# Designing a minibinder for a halobacterial UspA protein

The target is a nucleotide-binding protein of the universal stress protein A (UspA) family from Halobacteria, and the sequence used may be just one domain of it.

Target sequence: MYTDILIPTDGSQGAKAALEHSIEIASKWDATLHTLYVADARLARSGPLLETLRGEGRKAVRDVEVTGIQVGLAVVTEIVEGNPHEEILDYVTEYGIDIVIMGTTAGQVSTES

Starting binder, 94 residues: MEKRIYIEIRIRLNNNGDIYFILIVKVEGFSEKEKRELYDDLADAFPEGIEVSLDKNGYIRFRYYRMKSRRSFRRFLRAVLEYFFDLKFRFRRR

The predicted pose of the binder on its target:
Amino acid sequence: MYTDILIPTDGSQGAKAALEHSIEIASKWDATLHTLYVADARLARSGPLLETLRGEGRKAVRDVEVTGIQVGLAVVTEIVEGNPHEEILDYVTEYGIDIVIMGTTAGQVSTES
Amino acid sequence: MEKRIYIEIRIRLNNNGDIYFILIVKVEGFSEKEKRELYDDLADAFPEGIEVSLDKNGYIRFRYYRMKSRRSFRRFLRAVLEYFFDLKFRFRRR
Repeated sequence: MYTDILIPTDGSQGAKAALEHSIEIASKWDATLHTLYVADARLARSGPLLETLRGEGRKAVRDVEVTGIQVGLAVVTEIVEGNPHEEILDYVTEYGIDIVIMGTTAGQVSTES
Repeated sequence: MEKRIYIEIRIRLNNNGDIYFILIVKVEGFSEKEKRELYDDLADAFPEGIEVSLDKNGYIRFRYYRMKSRRSFRRFLRAVLEYFFDLKFRFRRR
């Protein structure tokens, strides 16, 4: 039985595809859906750039929130600044996350052999 | 056809405080040869003691991996997350 599902999102197309999968799982278990956007501190060298990343984060988590609410799920959203995988690790342990779901599109970046 | 890779990490905490997890990698748009190649790469990439299987539906499943401490769990999860960010490039020619 799953109670808390985390979707780390960067607003990418792969993250959006993972959201659809996450909704299916969360709906089956009536789980709380968590979304976390990490504004990569290595990329936020200036105030304007940081605000741009925060804006992207608000949009990304709102997409998850709206979608989850439409299907009747409880949604928790958070935007943090930091190292993405460290912040994801911290979130998992702090909130007792049962499932982490991530997705990507492999063909877009080349699988040339 | 657009290729997609999904990663699902299922986490269980038993009564002893041990952490168990299952890593599931699902792919779409991969040929049978490409699924085999991904399986081989994943089987080589992870520490000994973790078994990987590929089912007919394109799911690549790792057996659960018992962790006796929060520190060990964090180290493994970090490795999985770092591998995931590299995964979309594992099929580049070399």

The site centers on an exposed strand edge and adjoining loop, target residues 98–106, flanked by helices carrying H21 and residues 85–93. The binder pairs its first strand with that edge and lays its second helix alongside.

All structures and effects on binding here are computed, and none has been tested by experiment. Each step edits the current lead, initially the starting binder, and is compared with it. Edits always refer to binder positions.

## The paired strand and neighboring helix

Step 1. What do E8F in the first strand and F91R in the second helix do?

Result: Predicted affinity holds level, and neither edit is kept. F8 trades glutamate's hydrogen bond to target H21 for nonpolar contact with H21 and I101, still touching I99, so the exchange may be an even one. Position 91 has no lasting target contact either way.

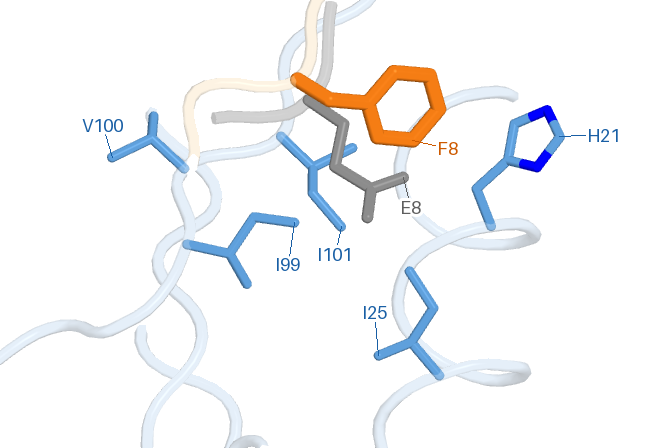
E8F near target H21, I99 and I101, with the old side chain gray, the new one orange and target residues blue. Here and below, any dashes link polar atoms that lie close in one sampled model; a bond that most other predictions lack is treated as absent in the text.

Step 2. How does the binder respond to R78M and F84Y, both in its second helix?

Result: It scores about the same, so the lead stands. M78 stays against target H85 but loses L89 and the salt bridge to E86. Y84 extends from target T104 to M102 and G103, hydrogen-bonding to the G103 backbone. Gain and loss may cancel.

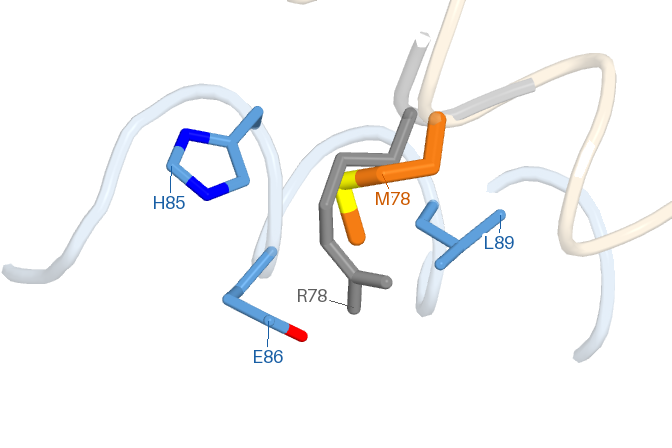
R78M beside target H85, E86 and L89.

Step 3. What follows from I5L and I7V in the strand, together with F91V?

Result: Predicted binding is essentially unchanged, and the edits are dropped. L5 and V7 keep their backbone hydrogen bonds to target T104 and M102, as expected of bonds that need no particular side chain. L5 loses contact with target A106, and V91 stays off the interface.

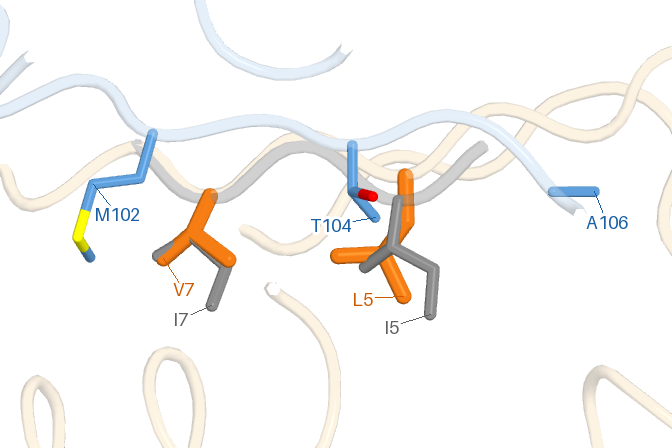
I5L and I7V along target M102, T104 and A106.

Step 4. What happens with the helix edits L81F and F89K?

Result: The variant ties with the lead and is set aside. F81 covers target I88, L89 and M102 as leucine does, losing only H85, which suggests this hydrophobic patch has room for a ring. Binder position 89 makes no sustained target contact.

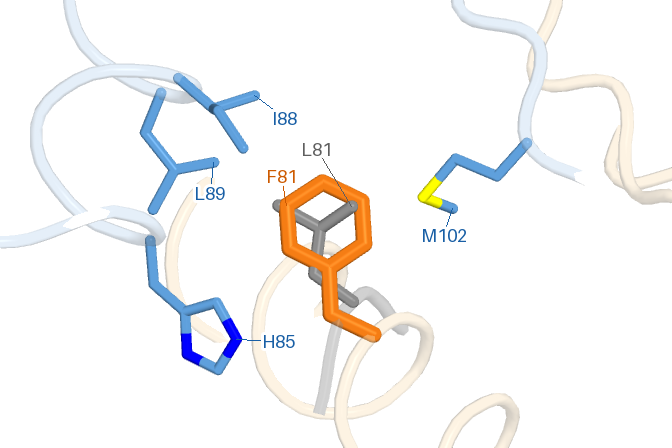
L81F among target H85, I88, L89 and M102.

Step 5. And if I5L is paired with F89R?

Result: Predicted affinity rises, and this becomes the current lead. L5 keeps its backbone bond to target T104 and now rests against that residue in place of A106. Binder F85 and F91 gain contact with target H85 and T104, respectively. R89 has no regular target partner, and I5L brings no gain in step 3, so neither edit can be credited alone.

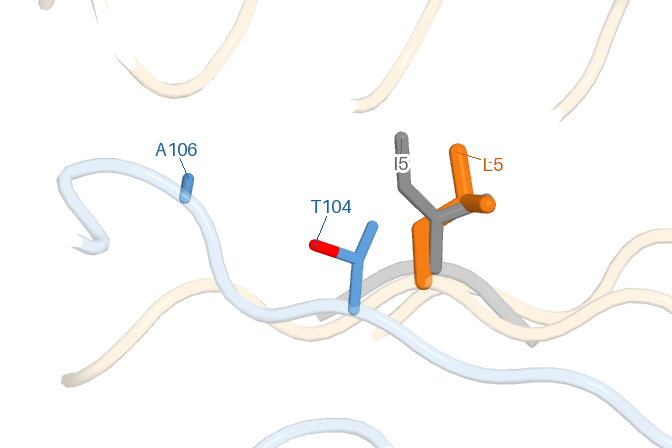
I5L beside target T104 and A106.

## The strand's contacts around target H21

Step 6. What comes of combining Y6L, I7V and F91V?

Result: The computed effect is neutral, leaving the lead in place. In this lead Y6 touches target H21, while L6 also reaches A17 and A18, small residues suited to a nonpolar partner. V7 preserves the strand pairing, but V91 loses phenylalanine's contacts with target T104 and A106.

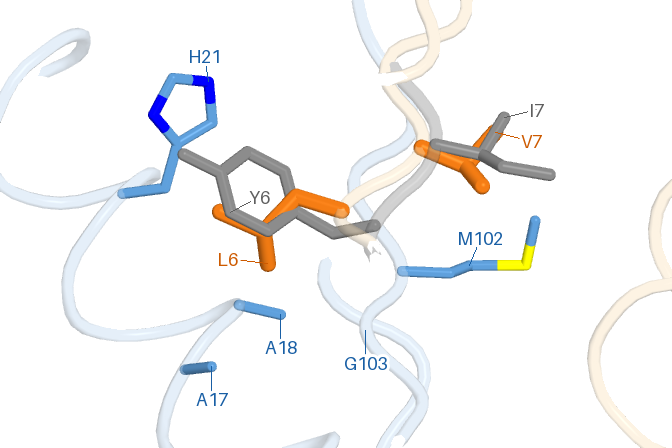
Y6L and I7V near target A17, A18, H21 and M102.

Step 7. How does Y6L fare alongside the helix edit R78Q?

Result: It scores level with the lead and is not retained. L6 again meets target A17, A18 and H21. Q78 stays against target L89 but, being uncharged, loses the E86 salt bridge. As in step 2, that bridge appears dispensable, though a companion edit could mask its loss.

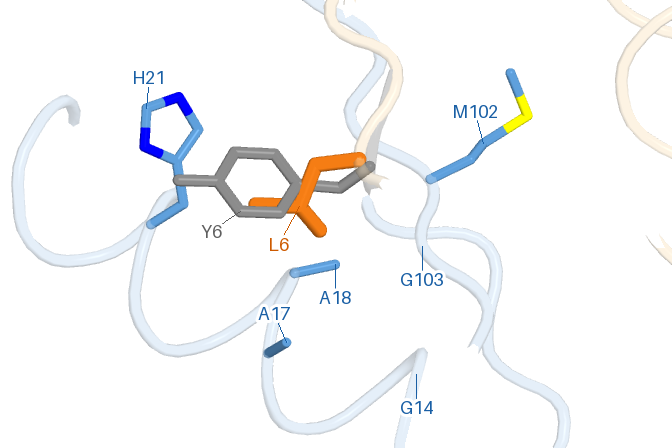
Y6L facing target A17, A18 and H21.

## Contacts with target residues 85–102

Step 8. What is the effect of K26L in the second strand, with R78V and L81N in the helix?

Result: Predicted affinity falls, and the edits are discarded. L26 gives up lysine's hydrogen bond to target H21, and V78 loses the E86 salt bridge. N81 hydrogen-bonds to target H85 but abandons I88, L89 and M102. A polar amide probably suits that patch poorly, though its share of the loss is not isolated.

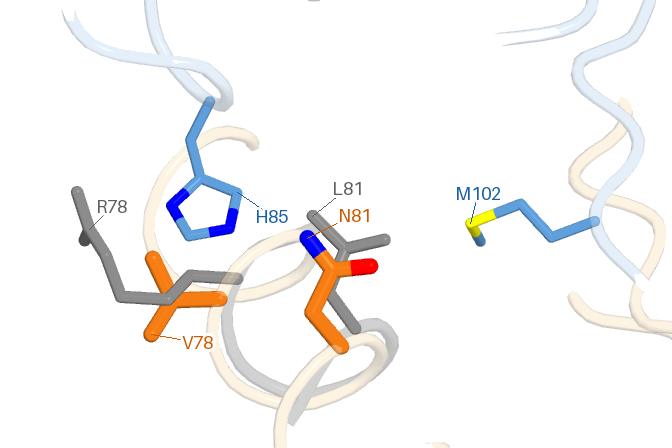
L81N and R78V near target H85 and M102, with the old binder laid onto the new pose.

Step 9. What about I9Q in the strand and L77R in the helix?

Result: The variant scores far below the lead and is dropped. No reliable bound arrangement emerges, so its contacts are unknown. In the lead, I9 lies against target V100, and L77 against L89 and V92. Burying an amide and a charge among these hydrocarbon side chains is plausibly costly.

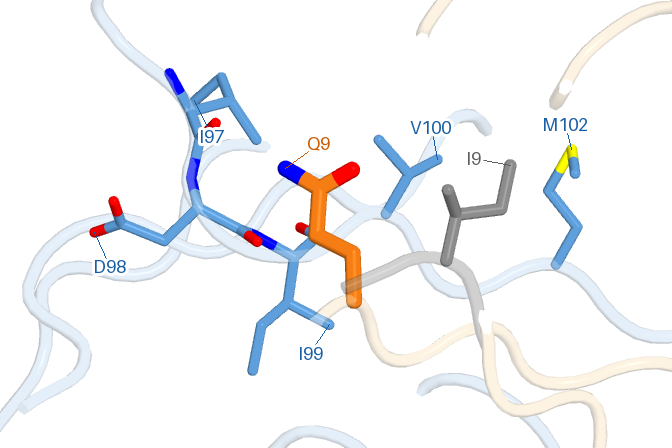
I9Q near target D98, V100 and M102, with the variant laid onto the earlier design's pose.

Step 10. What do E2L in the opening loop and F73M in the helix change?

Result: Predicted affinity hardly moves, and the lead stays. E2 rests on target T105, whereas L2 only grazes T105 and A106. M73 retains a faint touch on target T93 in place of phenylalanine's contact with V92 and T93. Neither original side chain seems essential.

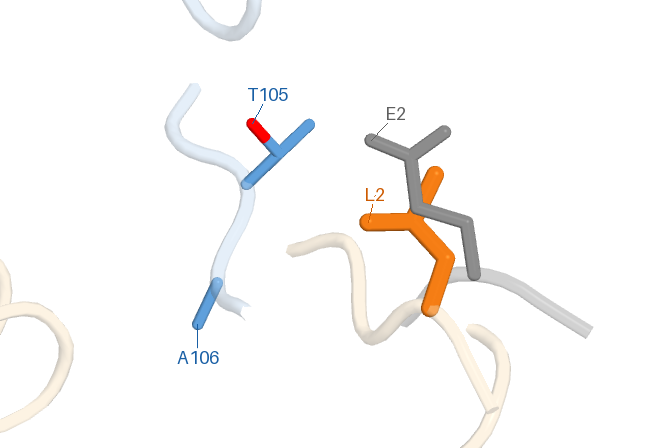
E2L beside target T105 and A106.

Step 11. What if L5S and F73H are made together?

Result: The pair is computed to be strongly unfavorable and is rejected. The complex is too uncertain to read contacts from. Serine removes most of the side chain that meets target T104, while histidine brings polarity to the position facing V92 and T93. Either could be responsible.

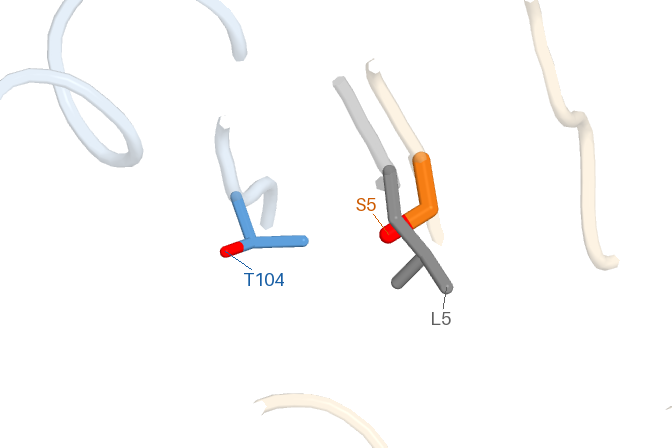
L5S next to target T104.

## Along the target strand and its adjoining loop

Step 12. How do I11V in the strand and F84T and F91L in the helix perform?

Result: They score below the lead and go no further. V11 keeps its backbone bond to target D98. T84 still touches target M102 but loses G103 and T104, and L91 loses A106 and only brushes T104. Thinner coverage of this stretch is a plausible cause.

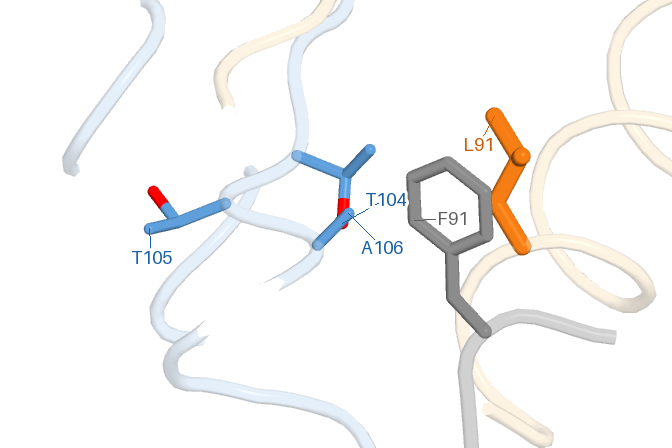
F91L near target T104, T105 and A106.

Step 13. Where do I7K, F84Y and R89K leave the design?

Result: Predicted affinity falls sharply, with no dependable model of the complex, and the lead is unchanged. F84Y is tolerated in step 2, as is lysine at binder position 89 in step 4. That makes I7K the main suspect, since it puts a charge where isoleucine meets the nonpolar target M102.

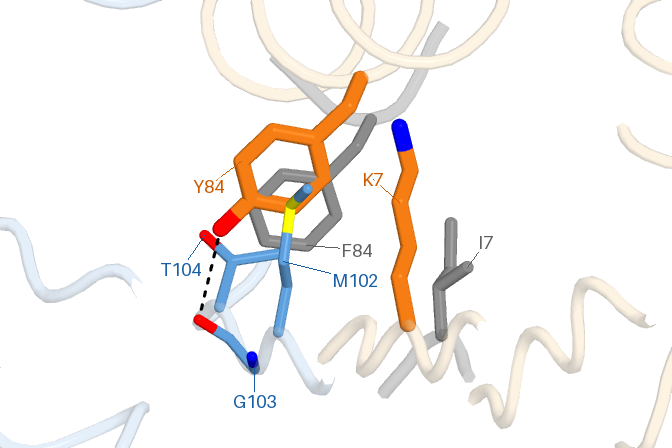
F84Y and I7K near target M102, G103 and T104.

Step 14. What results from K3M in the opening loop, plus R74K and F84L in the helix?

Result: The combination is computed to be unfavorable and is left behind. M3 keeps its backbone bond to target A106 but loses the other contact there. K74, though still positive, loses arginine's salt bridges to target E86 and D90. L84, like T84, loses target G103 and T104. Any of these could contribute.

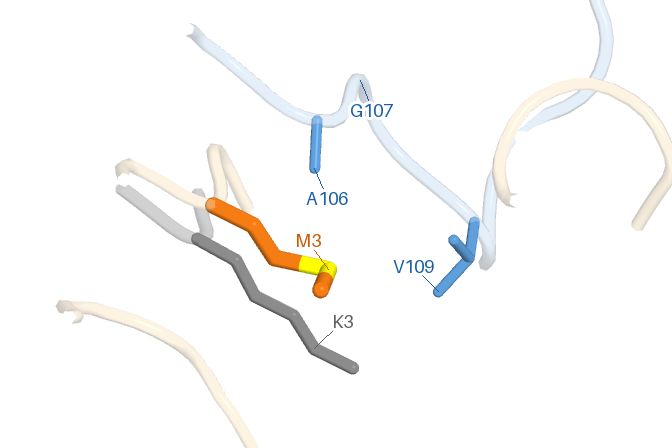
K3M beside target A106, G107 and V109.

Step 15. What does Y6L do in combination with the helix edit K88M?

Result: This variant scores above the lead and replaces it. L6 touches target A18 as well as H21. M88 gives up a salt bridge to target D10 but spreads from T104 across G103 and M102, while binder F85 gains target I88 and M102. Y6L brings no gain in steps 6 and 7, which points toward methionine's flexible nonpolar chain, although K88M is never tried alone.

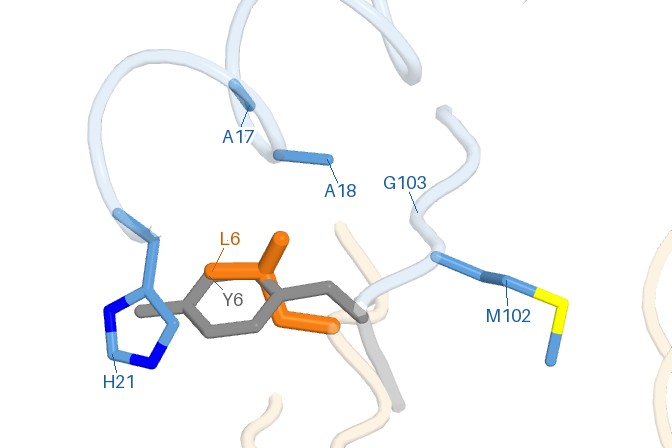
Y6L near target A17, A18 and H21.

Step 16. What follows from L5A and L6M in the strand, with R94M at the binder's C terminus?

Result: Predicted affinity falls, so the lead is retained. A5 preserves the backbone bond to target T104 but no longer nestles against it. M6 adds contacts with target I101 and G103, and position 94 remains marginal. Together with step 11, this suggests position 5 needs some bulk.

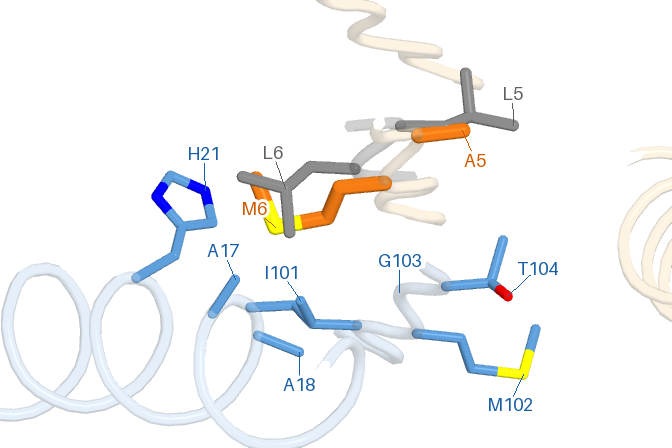
L6M and L5A near target A18, H21, I101 and T104.

Step 17. How do E8I and F91V compare with the current lead?

Result: They score about even and are not adopted. I8 loses the hydrogen bond to target H21 but keeps touching it and adds I101, much like F8 in step 1. V91 holds target T104 and A106 while losing T105.

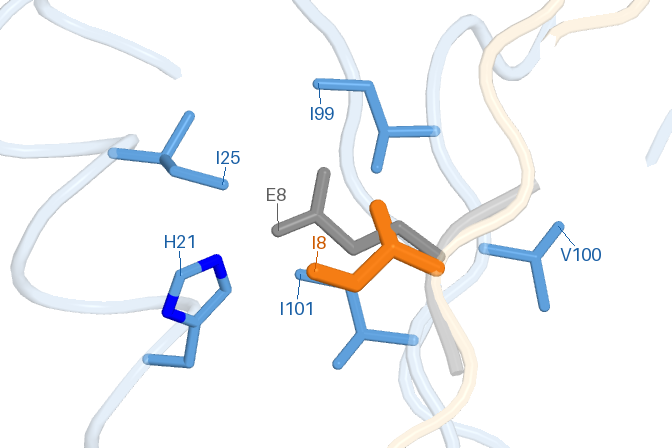
E8I near target H21, I99 and I101.

Step 18. What happens when F91V is joined by D86G in the helix and R94Q at the C terminus?

Result: The set is computed to be favorable and becomes the current lead. V91 again meets target T104 and A106. Binder position 86 has no persistent target contact, and position 94 merely shifts its light touch from target Q108 and S110 to A106 and G107. These contacts do not explain the gain.

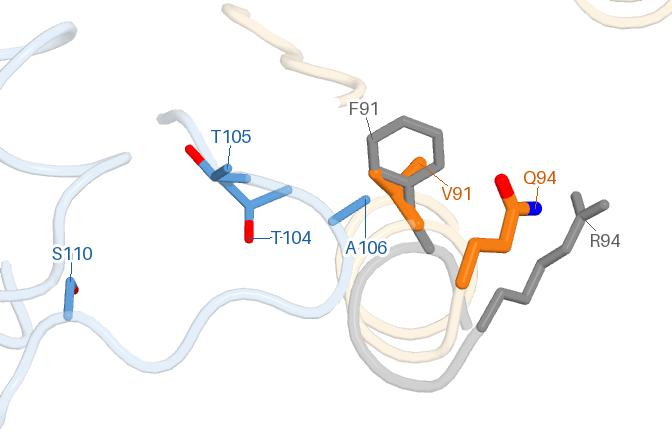
F91V and R94Q near target T104, A106 and S110.

## The whole interface

The best design comes from step 18 and carries I5L, Y6L, D86G, K88M, F89R, F91V and R94Q. It scores far above the starting binder, and its interface is modeled with confidence.

Final sequence: MEKRLLIEIRIRLNNNGDIYFILIVKVEGFSEKEKRELYDDLADAFPEGIEVSLDKNGYIRFRYYRMKSRRSFRRFLRAVLEYFFGLMRRVRRQ

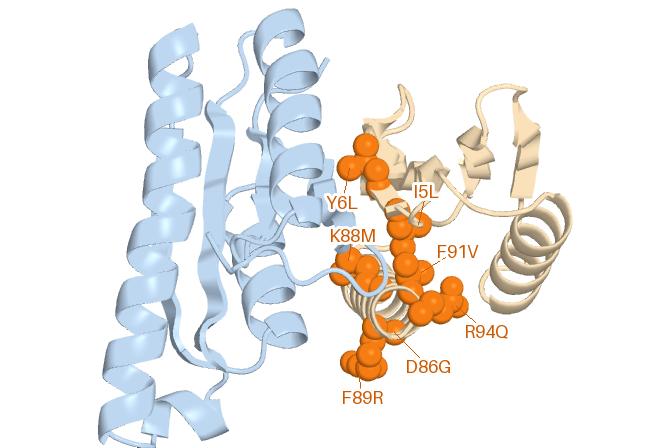
The final complex, with the target pale blue, the binder pale orange and side chains that differ from the start as orange spheres.

What does this target want from a binder? The predictions favor a strand whose positions 3, 5, 7, 9 and 11 form backbone hydrogen bonds with target A106, T104, M102, V100 and D98, respectively. Hydrophobic side chains suit this strand: leucine or isoleucine at 5, isoleucine or valine at 7, and isoleucine at 9. Positions 6 and 8, facing target H21, accept more variety.

On the binder's helix, the predictions favor nonpolar L77, L81 and F85 over the patch formed by target I88, L89, V92 and M102. An aromatic residue at 84 and methionine at 88 suit target residues 102–104. Around this core, binder R74, R78 and R92 form salt bridges with target D90, E86 and D10, respectively, with R78 apparently replaceable.

The edits to avoid, judging from combinations that lower predicted affinity, are polar or charged residues at binder positions 7, 9, 77 and 81, small ones at 5, and loss of the ring at 84. Histidine at 73 and lysine at 74 also warrant caution.